Antibody Fv variants against a bacterial dTDP-4-dehydrorhamnose 3,5-epimerase

Target epimerase: MKFKSLNISGVYKIIPKKLKDTRGFFLRNICEKILKKNKINFNVKQCNLSFNKKKFTFRGFHYSTNKHQENKILCVVNGKIENHIIDLRKNSKTFLKKTKVILDSKNNNLIYIPSGCANGFLTLENDTLVHYYMDNFFSENSKVYKGFRFDDPLFTIKFRKQPLIISKKDKEYKNITLY

Starting Fv: VH: DVQLQESGPSLVKPSQTLSLTCSVTGDDVGLGMWSWIRKFPGNRLEYMGYVYFSGRTRYNPSLKSRISITRDTSKNQYYLDLNSVTTEDTATYYCANGDLEYWGQGTLVTVSA VL: DIVLTQSPATLSVTPGNSVSLSCRASQSVSDNLHWYQQKSHESPRLLIKYVSERASGIPSRFRGRGRGTRFRLSINSVETEDFGMYFCQQDVGDLDTFGGGTKLEIK

Modelled complex:
């Protein structure tokens, strides 16, 4: 299992080691021991599935406030996504940096996203199943969660294709305000 | 499969506007990101800019206000206009999709009196 | 804004030998670094996307590696069809940029 730093501090692409034979492959998707050895304290508290029937479905941009720490690890069980991350941690040396990572069921890569980074993904295939892990429980206090529009002019995110399916909630976000 | 084809003049006089068309088949110009790139005689590639599905454009600062990239979604085409050309704009011009996986064949444009 | 510097500018090699081409970025591009081949009278062809993923139909003798600001393209056992120009390209900035290229030529 390899950990690759990206251009946002604390964001890692995780490349699992596949053990292949005539039946297929085996890999460790999440292992607390391996994560800790690589200086990532991530204790899984909640796992979620996001099923996306149609390609070009967008979810995001979402982040949690500093009052609710919630690190995430995402992978794609079936299909393909264009995953976008923006660093909104004001004290980060990479504040406002953005990155794009392709995750799919062929490469089985995962992405570690620290709390305070915004995340959004665009599906590139029908029937895309995203599986993600959180090291905290979903908070019932909705004020700890924030979002902003996919087309926010501050970030100029370059999507491969126009997002065609976006929830009402995600469409109703405003552009982000930074002070 | 996606195919792109450049068309336009092969010779342009200095100070005129270079205008090229990219015709796209196998994909929708209105839903993607579409690029223009050029290759100078010294084998240097320059990314010129793009038009985005929202209509947003971004241009290489070296080209500043000389460049315009537009599209016609009803014809499934997009266009390059480069104003006030000089002999230094002599290059092979390519259109390409947003992730630069599919390229046109390229068209050589010579800027000469 | 992101400058990609390729070295060497020209690399002469006898077919059958292996080579390594370098690309250095002026700032981190994460894994958004791609490699293109351009033979004489042809359009650029995508070889490697996202540092190490070979594009469809690309022979396994082409391998990419690197991260952040330093990247390499390796060609094991160069074949006569491999001669031409090689470019790296990044897509993390507002605009894509290309490296200056490496010409791979027969020794």
């Amino acid at each position: 299992m390899k950990f690759k730093s990206l251009n946002i501090s604390g964001v890692y692409k995780i490349i699992p080691k596949k053990l292949k034979d005539t039946r297929g492959f085996f890999l460790r998707n999440i292992c607390e021991k391996i994560l800790k050895k690589n200086k990532i304290n991530f204790n899984v508290k909640q796992c979620n599935l996001s099923f996306n029937k149609k390609k070009f479905t967008f979810r995001g941009f979402h982040y949690s406030t500093n009052k609710h720490q919630e690190n995430k690890i995402l992978c794609v069980v079936n299909g393909k996504i264009e995953n976008h991350i923006i660093d909104l941690r004001k004290n980060s040396k990479t504040f406002l940096k953005k990155t794009k990572v392709i995750l799919d069921s062929k490469n089985n890569n995962l992405i570690y996203i620290p709390s305070g980074c915004a995340n959004g993904f665009l599906t590139l295939e029908n029937d895309t199943l995203v599986h993600y892990y959180m090291d905290n429980f979903f908070s019932e206090n909705s004020k700890v969660y924030k979002g902003f529009r996919f087309d926010d002019p501050l970030f100029t995110i370059k999507f491969r294709k126009q997002p065609l399916i976006i929830s009402k909630k995600d469409k109703e976000y405003k552009n982000i305000t930074l002070y | 499969d996606v195919q792109l084809q450049e068309s336009g003049p092969s010779l342009v006089k200095p100070s005129q506007t270079l205008s090229l068309t990219c015709s796209v088949t196998g994909d929708d110009v209105g839903l993607g990101m579409w690029s223009w790139i050029r290759k100078f005689p010294g084998n240097r590639l320059e990314y010129m800019g793009y038009v985005y599905f929202s209509g947003r454009t971004r241009y290489n600062p070296s080209l500043k206000s000389r460049i315009s990239i537009t599209r016609d979604t009803s014809k499934n085409q997009y266009y390059l206009d480069l104003n006030s050309v000089t002999t230094e704009d002599t290059a092979t011009y390519y259109c390409a999709n947003g992730d630069l996986e599919y390229w046109g064949q390229g068209t050589l444009v010579t800027v000469s009196a | 804004d992101i400058v990609l510097t390729q070295s060497p500018a020209t690399l002469s090699v006898t077919p059958g030998n292996s080579v390594s081409l370098s690309c250095r970025a002026s700032q981190s591009v994460s894994d958004n670094l791609h490699w293109y081949q351009q033979k004489s009278h042809e359009s650029p062809r995508l070889l490697i996307k996202y540092v190490s993923e070979r594009a469809s139909g690309i022979p396994s003798r082409f391998r990419g590696r690197g991260r952040g600001t330093r990247f390499r393209l390796s060609i094991n056992s160069v074949e006569t069809e491999d001669f031409g120009m090689y470019f790296c390209q990044q897509d993390v900035g507002d605009l894509d940029t290309f490296g200056g290229g490496t010409k791979l030529e027969i020794k």

The site was a strongly basic surface of strands and loops. VH lay along the target loop from Thr156 to Pro163, while VL covered Lys4 to Asn7, Lys13 and the strand from Lys98 to Ile102, and also reached Lys158. Antibody residues are marked VH or VL and numbered sequentially along each chain; unmarked three-letter names belong to the target. All structures, and all verdicts on whether binding rose, fell or held, came from computation rather than experiment.

The first step changed VH methionine 33 to tyrosine and VH arginine 58 to isoleucine. The methionine had packed on Lys158, and the arginine had only grazed Thr156. Predicted affinity was higher, and this became the working design. VH Tyr33 lay against both Lys158 and Phe159, while VH Ile58 remained peripheral. The broader ring may have covered the loop better, although removing a positive charge near a basic target could also have helped.

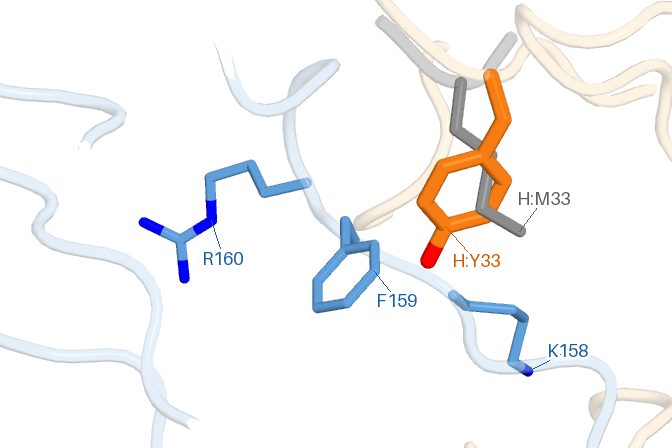
VH methionine 33 to tyrosine beside Lys158, Phe159 and Arg160, with the old side chain gray, the new one orange and target residues blue. Each close-up shows one of several predicted models, with close polar atoms joined by dashes; a bond that most other predictions lack is treated as absent in the text.

Next came VH tyrosine 33 to aspartate, at that contact with Lys158 and Phe159, and VH aspartate 99 to threonine, where there had been a salt bridge to Arg160. The predicted effect was negative, and both were dropped. VH Asp33 hardly reached the loop, and VH Thr99 merely rested against Arg160. The new acid formed no salt bridge, so probably nothing made up for the lost ring and ion pair.

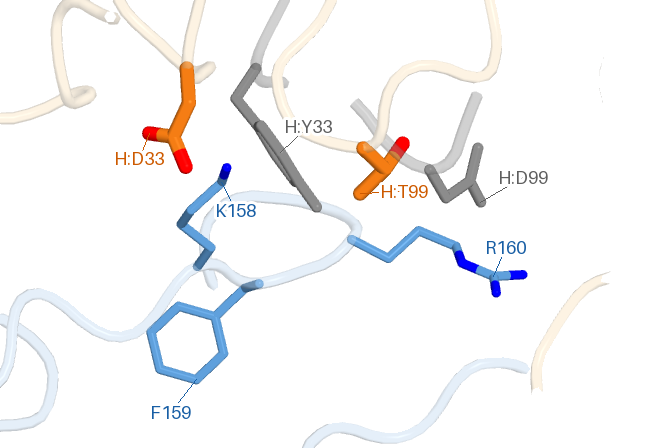
VH tyrosine 33 to aspartate and aspartate 99 to threonine, with Lys158, Phe159 and Arg160.

The third step took VH tyrosine 52 to phenylalanine and VH arginine 56 to phenylalanine. Both had hydrogen-bonded to the backbone of Ile157, and the tyrosine to that of Phe159 too. The pair was far inferior by the score and was discarded. VH Phe52 packed on Thr156 and Lys158, and VH Phe56 on Pro153, but the backbone bonds were gone. Nonpolar rings apparently could not substitute for polar groups along this exposed main chain.

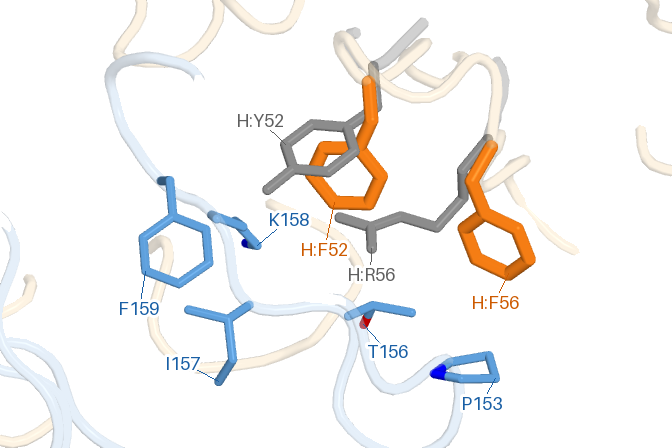
VH tyrosine 52 and arginine 56, each to phenylalanine, with Pro153 and Thr156 to Phe159.

VH leucine 31 to glutamate altered a residue that packed on Gln162 and shared a backbone-to-backbone hydrogen bond with it. Predicted affinity was about the same, and the leucine stayed. The glutamate lost the packing but kept the bond, suggesting that the main chain mattered more here than the side chain.

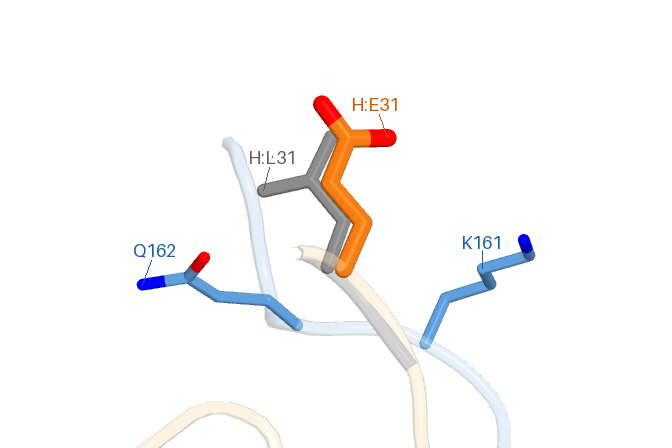
VH leucine 31 to glutamate, with Lys161 and Gln162.

The following step combined VH aspartate 99 to glutamate with VL valine 92 to leucine. The aspartate had paired with Arg160, while the valine had only brushed Asn7, Lys98 and Thr99. This was computed to be favorable, and both entered the working design. VH Glu99 kept the salt bridge and added packing on Arg160, as did VH Tyr33, while VL Leu92 settled against Asn7 and Thr99. VL Asp31 lost its bridge to Lys4. Each replacement added a carbon without changing chemical character, plausibly closing a gap, but their shares could not be separated.

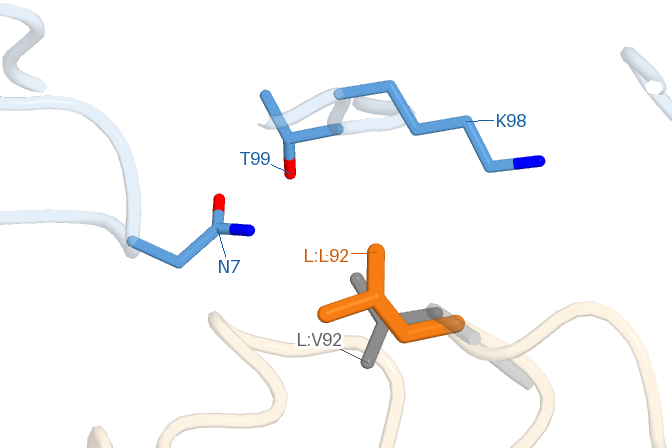
VL valine 92 to leucine, with Asn7, Lys98 and Thr99.

VL serine 28, which lay against Asn7, was then changed to threonine. The predicted effect was neutral, so the serine was retained. Threonine made the same contact, and its extra methyl group seemed to add little.

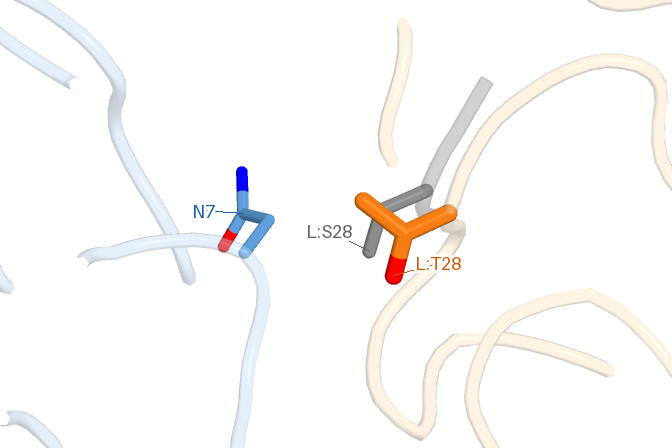
VL serine 28 to threonine, with Asn7.

VH tyrosine 50 to histidine was tried with VL aspartate 31 to glutamate. The tyrosine had packed on Lys158, and the aspartate had paired with Lys13. Predicted affinity was much lower, and neither was kept. VH His50 scarcely met Lys158. VL Glu31 preserved the salt bridge, but neighboring VL Ser30 lost its hydrogen bonds to Asn7. The smaller ring may have left Lys158 poorly supported, or the longer acid may have shifted its loop.

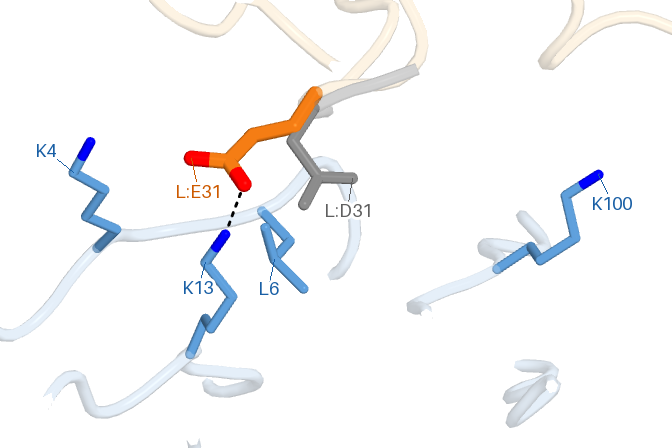
VL aspartate 31 to glutamate, with Lys4, Leu6, Lys13 and Lys100.

VL serine 30 to glycine removed a side chain at a position that packed on Leu6 and hydrogen-bonded to Asn7 and Thr99. The variant was superior by the score and became the working design. Glycine made only glancing contact, but VL Asp31 regained its bridge to Lys4 and packed on Lys13, and VL Asn32 packed on Lys100. The extra room or flexibility probably let these neighbors sit better, outweighing the lost hydrogen bonds.

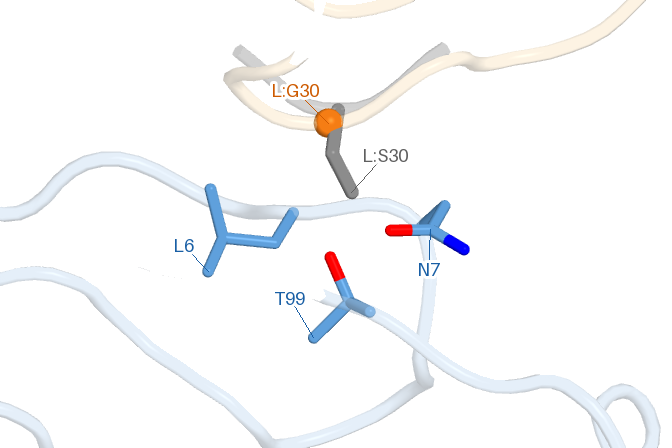
VL serine 30 to glycine, with Leu6, Asn7 and Thr99.

The next replacements were VH glycine 32 to proline and VH tyrosine 33 to arginine. The glycine had just reached Arg160, and the tyrosine had covered Lys158 to Arg160. They were computed to be strongly unfavorable and were set aside. VH Pro32 packed along Arg160 to Gln162, but VH Arg33 brought a positive charge close to Lys158. VH Asp27 lost its salt bridge to Lys161, and the backbone bond to Gln162 moved from VH Leu31 to VH Gly30. Repulsion and a reshaped loop were both plausible causes.

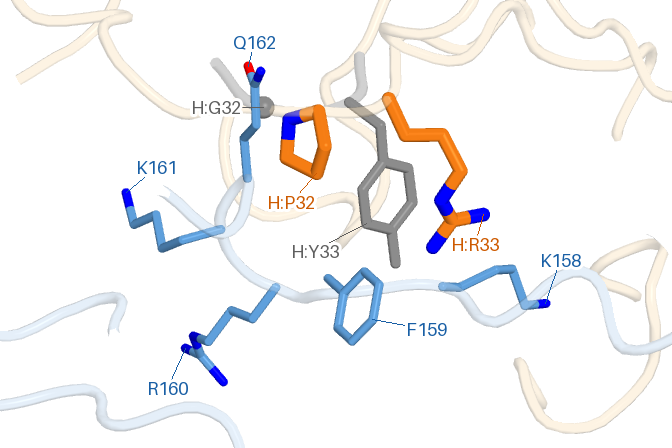
VH glycine 32 to proline and tyrosine 33 to arginine, with Lys158 to Gln162.

VH aspartate 27 to threonine tested the salt bridge with Lys161 directly. The predicted effect was strongly negative, and the aspartate remained. Threonine found no stable contact with the target. Since little else changed, the ion pair was probably a major contributor.

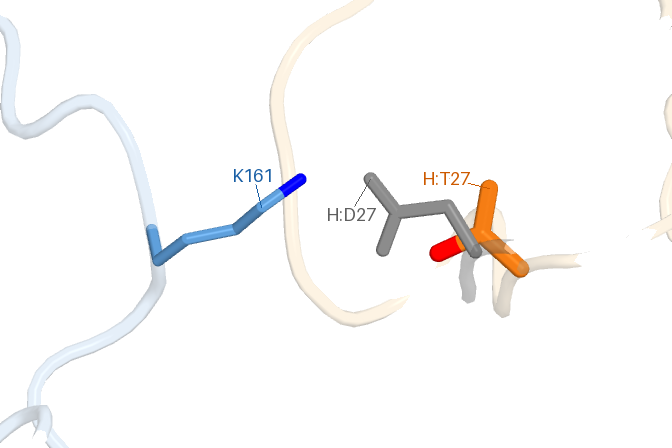
VH aspartate 27 to threonine, with Lys161.

Another step paired VL glycine 30 to asparagine with VL aspartate 31 to tyrosine. The glycine had skimmed Leu6, Asn7 and Thr99, and the aspartate had bridged Lys4 and Lys13. Predicted affinity fell sharply, leaving the working design unchanged. VL Asn30 restored the serine's hydrogen bonds, and VL Tyr31 packed on Leu6 and Lys13, but the salt bridges vanished and VL Arg67 came close to the like-charged Lys4. The added contacts seemed poor compensation for an acid between these lysines.

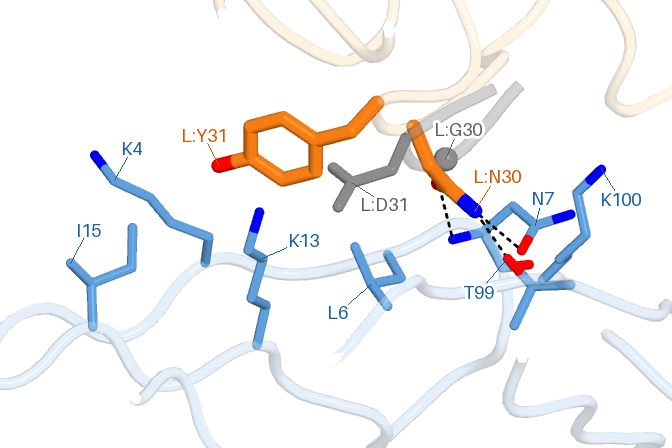
VL glycine 30 to asparagine and aspartate 31 to tyrosine, with Lys4, Leu6, Asn7, Lys13, Thr99 and Lys100.

VL tyrosine 50 to lysine came with VL glycine 93 to proline. The tyrosine had packed on Lys100 and Ile102 and hydrogen-bonded to Arg160, while the glycine's backbone had bonded to Lys158. By the score the result was markedly inferior, and it was not adopted. Both new residues made only faint contact, and VL Asp31 lost its bridge to Lys4. Lysine probably suited this basic patch poorly, and proline may have disturbed the backbone geometry needed at Lys158.

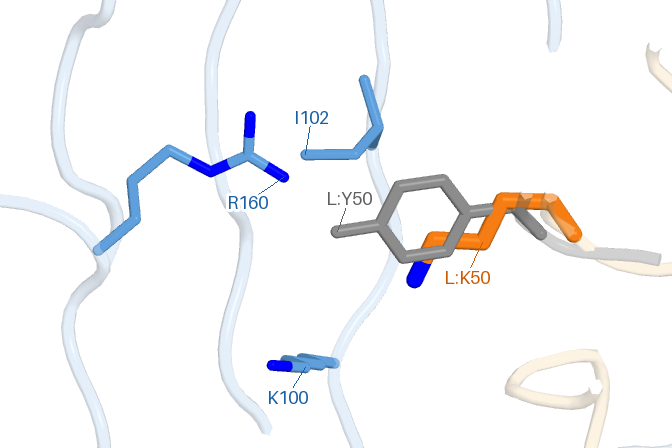
VL tyrosine 50 to lysine, with Lys100, Ile102 and Arg160.

VL valine 29 to leucine and VL aspartate 96 to asparagine changed a marginal contact with Asn7 and a salt bridge with Lys158. The computed effect was negligible, and neither was carried forward. VL Leu29 stayed marginal, while VL Asn96 hydrogen-bonded to Lys158. A neutral partner may have sufficed because VL Asp91 and VL Gly93 also held that lysine.

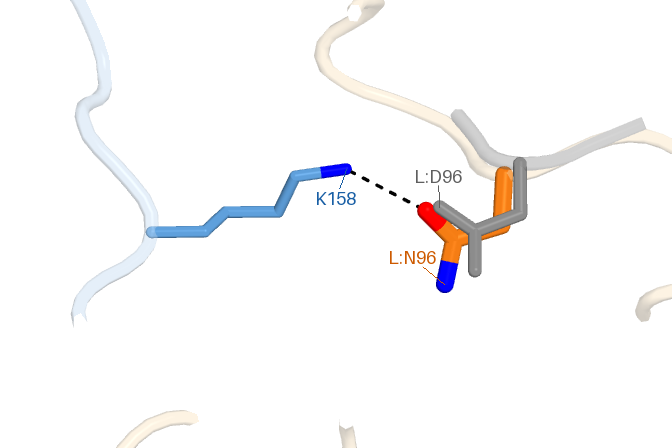
VL aspartate 96 to asparagine, with Lys158.

VH aspartate 27, the partner of Lys161, was next changed to proline. This was computed to be highly unfavorable, and the aspartate was kept. Proline made no lasting contact, and VH Tyr33 lost its packing on Phe159 and Arg160. VH Glu99 picked up a salt bridge to Lys161, evidently without repairing the loss. As with threonine, the likely lesson was that this position needed its acid.

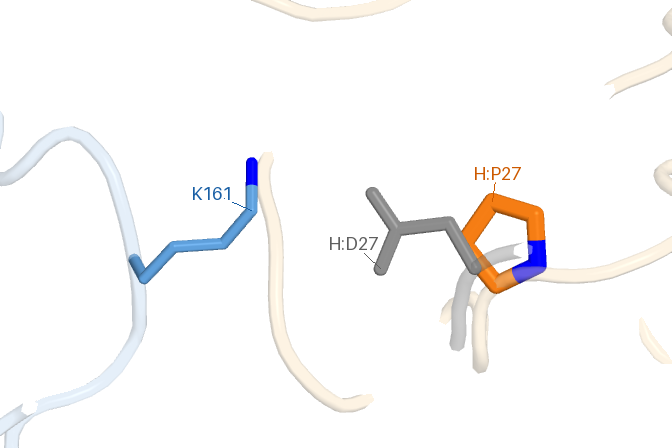
VH aspartate 27 to proline, with Lys161.

VH tyrosine 50 to serine removed a ring that lay against Lys158. Predicted affinity was lower, so the tyrosine stayed. Serine no longer engaged the target, and VH Tyr52 and VH Arg56 lost their hydrogen bonds to the target backbone. The large ring therefore seemed to position its neighbors as well as supporting the lysine.

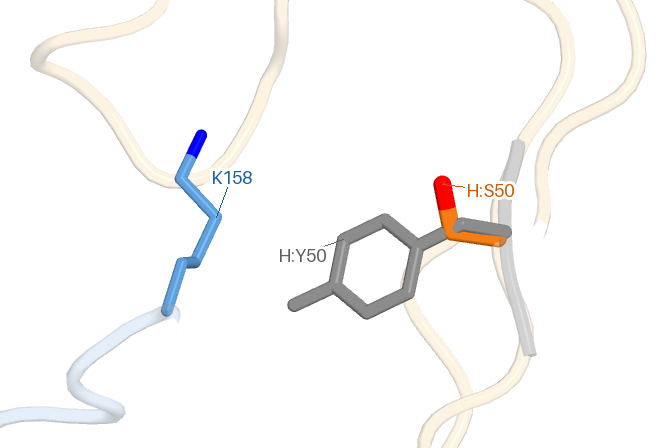
VH tyrosine 50 to serine, with Lys158.

VH tyrosine 33 to serine was combined with VH tyrosine 52 to lysine. The former had covered Lys158 to Arg160, and the latter had packed on Lys158 and bonded to the backbone of Ile157 and Phe159. The predicted effect was severely negative, and both were rejected. Neither new side chain did more than graze the loop, and VH Arg56 lost its hold on Thr156 and Ile157. Removing both rings while adding positive charge probably loosened the whole patch.

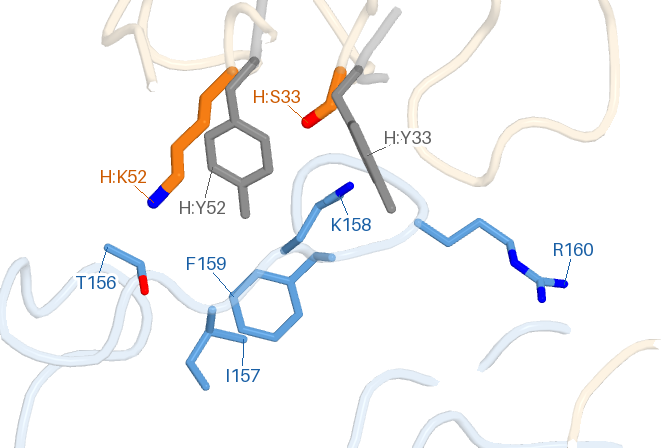
VH tyrosine 33 to serine and tyrosine 52 to lysine, with Thr156 to Arg160.

The best design overall carried VH Tyr33, Ile58 and Glu99 with VL Gly30 and Leu92. Its predicted affinity was far higher than that of the starting Fv, and its interface was modelled with confidence.

Best Fv: VH: DVQLQESGPSLVKPSQTLSLTCSVTGDDVGLGYWSWIRKFPGNRLEYMGYVYFSGRTIYNPSLKSRISITRDTSKNQYYLDLNSVTTEDTATYYCANGELEYWGQGTLVTVSA VL: DIVLTQSPATLSVTPGNSVSLSCRASQSVGDNLHWYQQKSHESPRLLIKYVSERASGIPSRFRGRGRGTRFRLSINSVETEDFGMYFCQQDLGDLDTFGGGTKLEIK

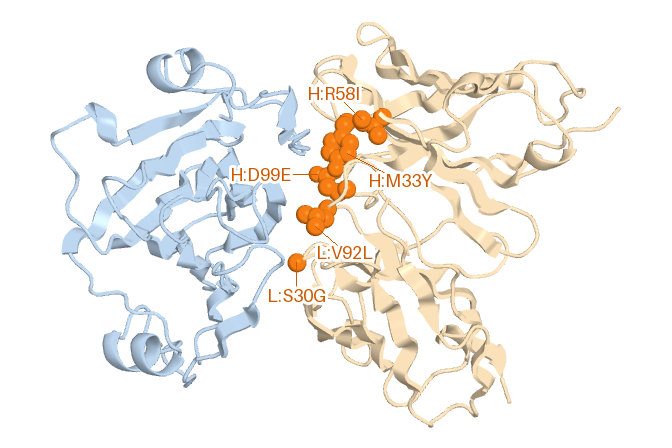
The whole complex, with the target pale blue, the Fv pale orange and side chains that differ from the start as orange spheres.

The predictions favored a binder that met this basic surface with well-placed acids and tyrosines. The clearest need was VH Asp27 opposite Lys161. The favored design also held VH Glu99 against Arg160 and VL Asp31 between Lys4 and Lys13, and kept VL Asp91 and VL Asp94, untested, at Lys100 and Lys98. Tyrosines at VH 33, 50 and 52 surrounded Lys158, with VH Tyr52 and VH Arg56 bonding to the target backbone, while VL Tyr50 covered Lys100 and Ile102. Of these rings, only VH Tyr50 was tested alone. Near Asn7, the models preferred glycine at VL 30 to a hydrogen-bonding side chain and accommodated leucine at VL 92. VH 31 and VL 28, 29 and 96 tolerated the replacements tried. The predictions argued against losing the acid at VH 27, shrinking the tyrosines or stripping polar groups from the backbone contacts and, on evidence mostly from paired replacements, against new positive charges or prolines in the contact loops.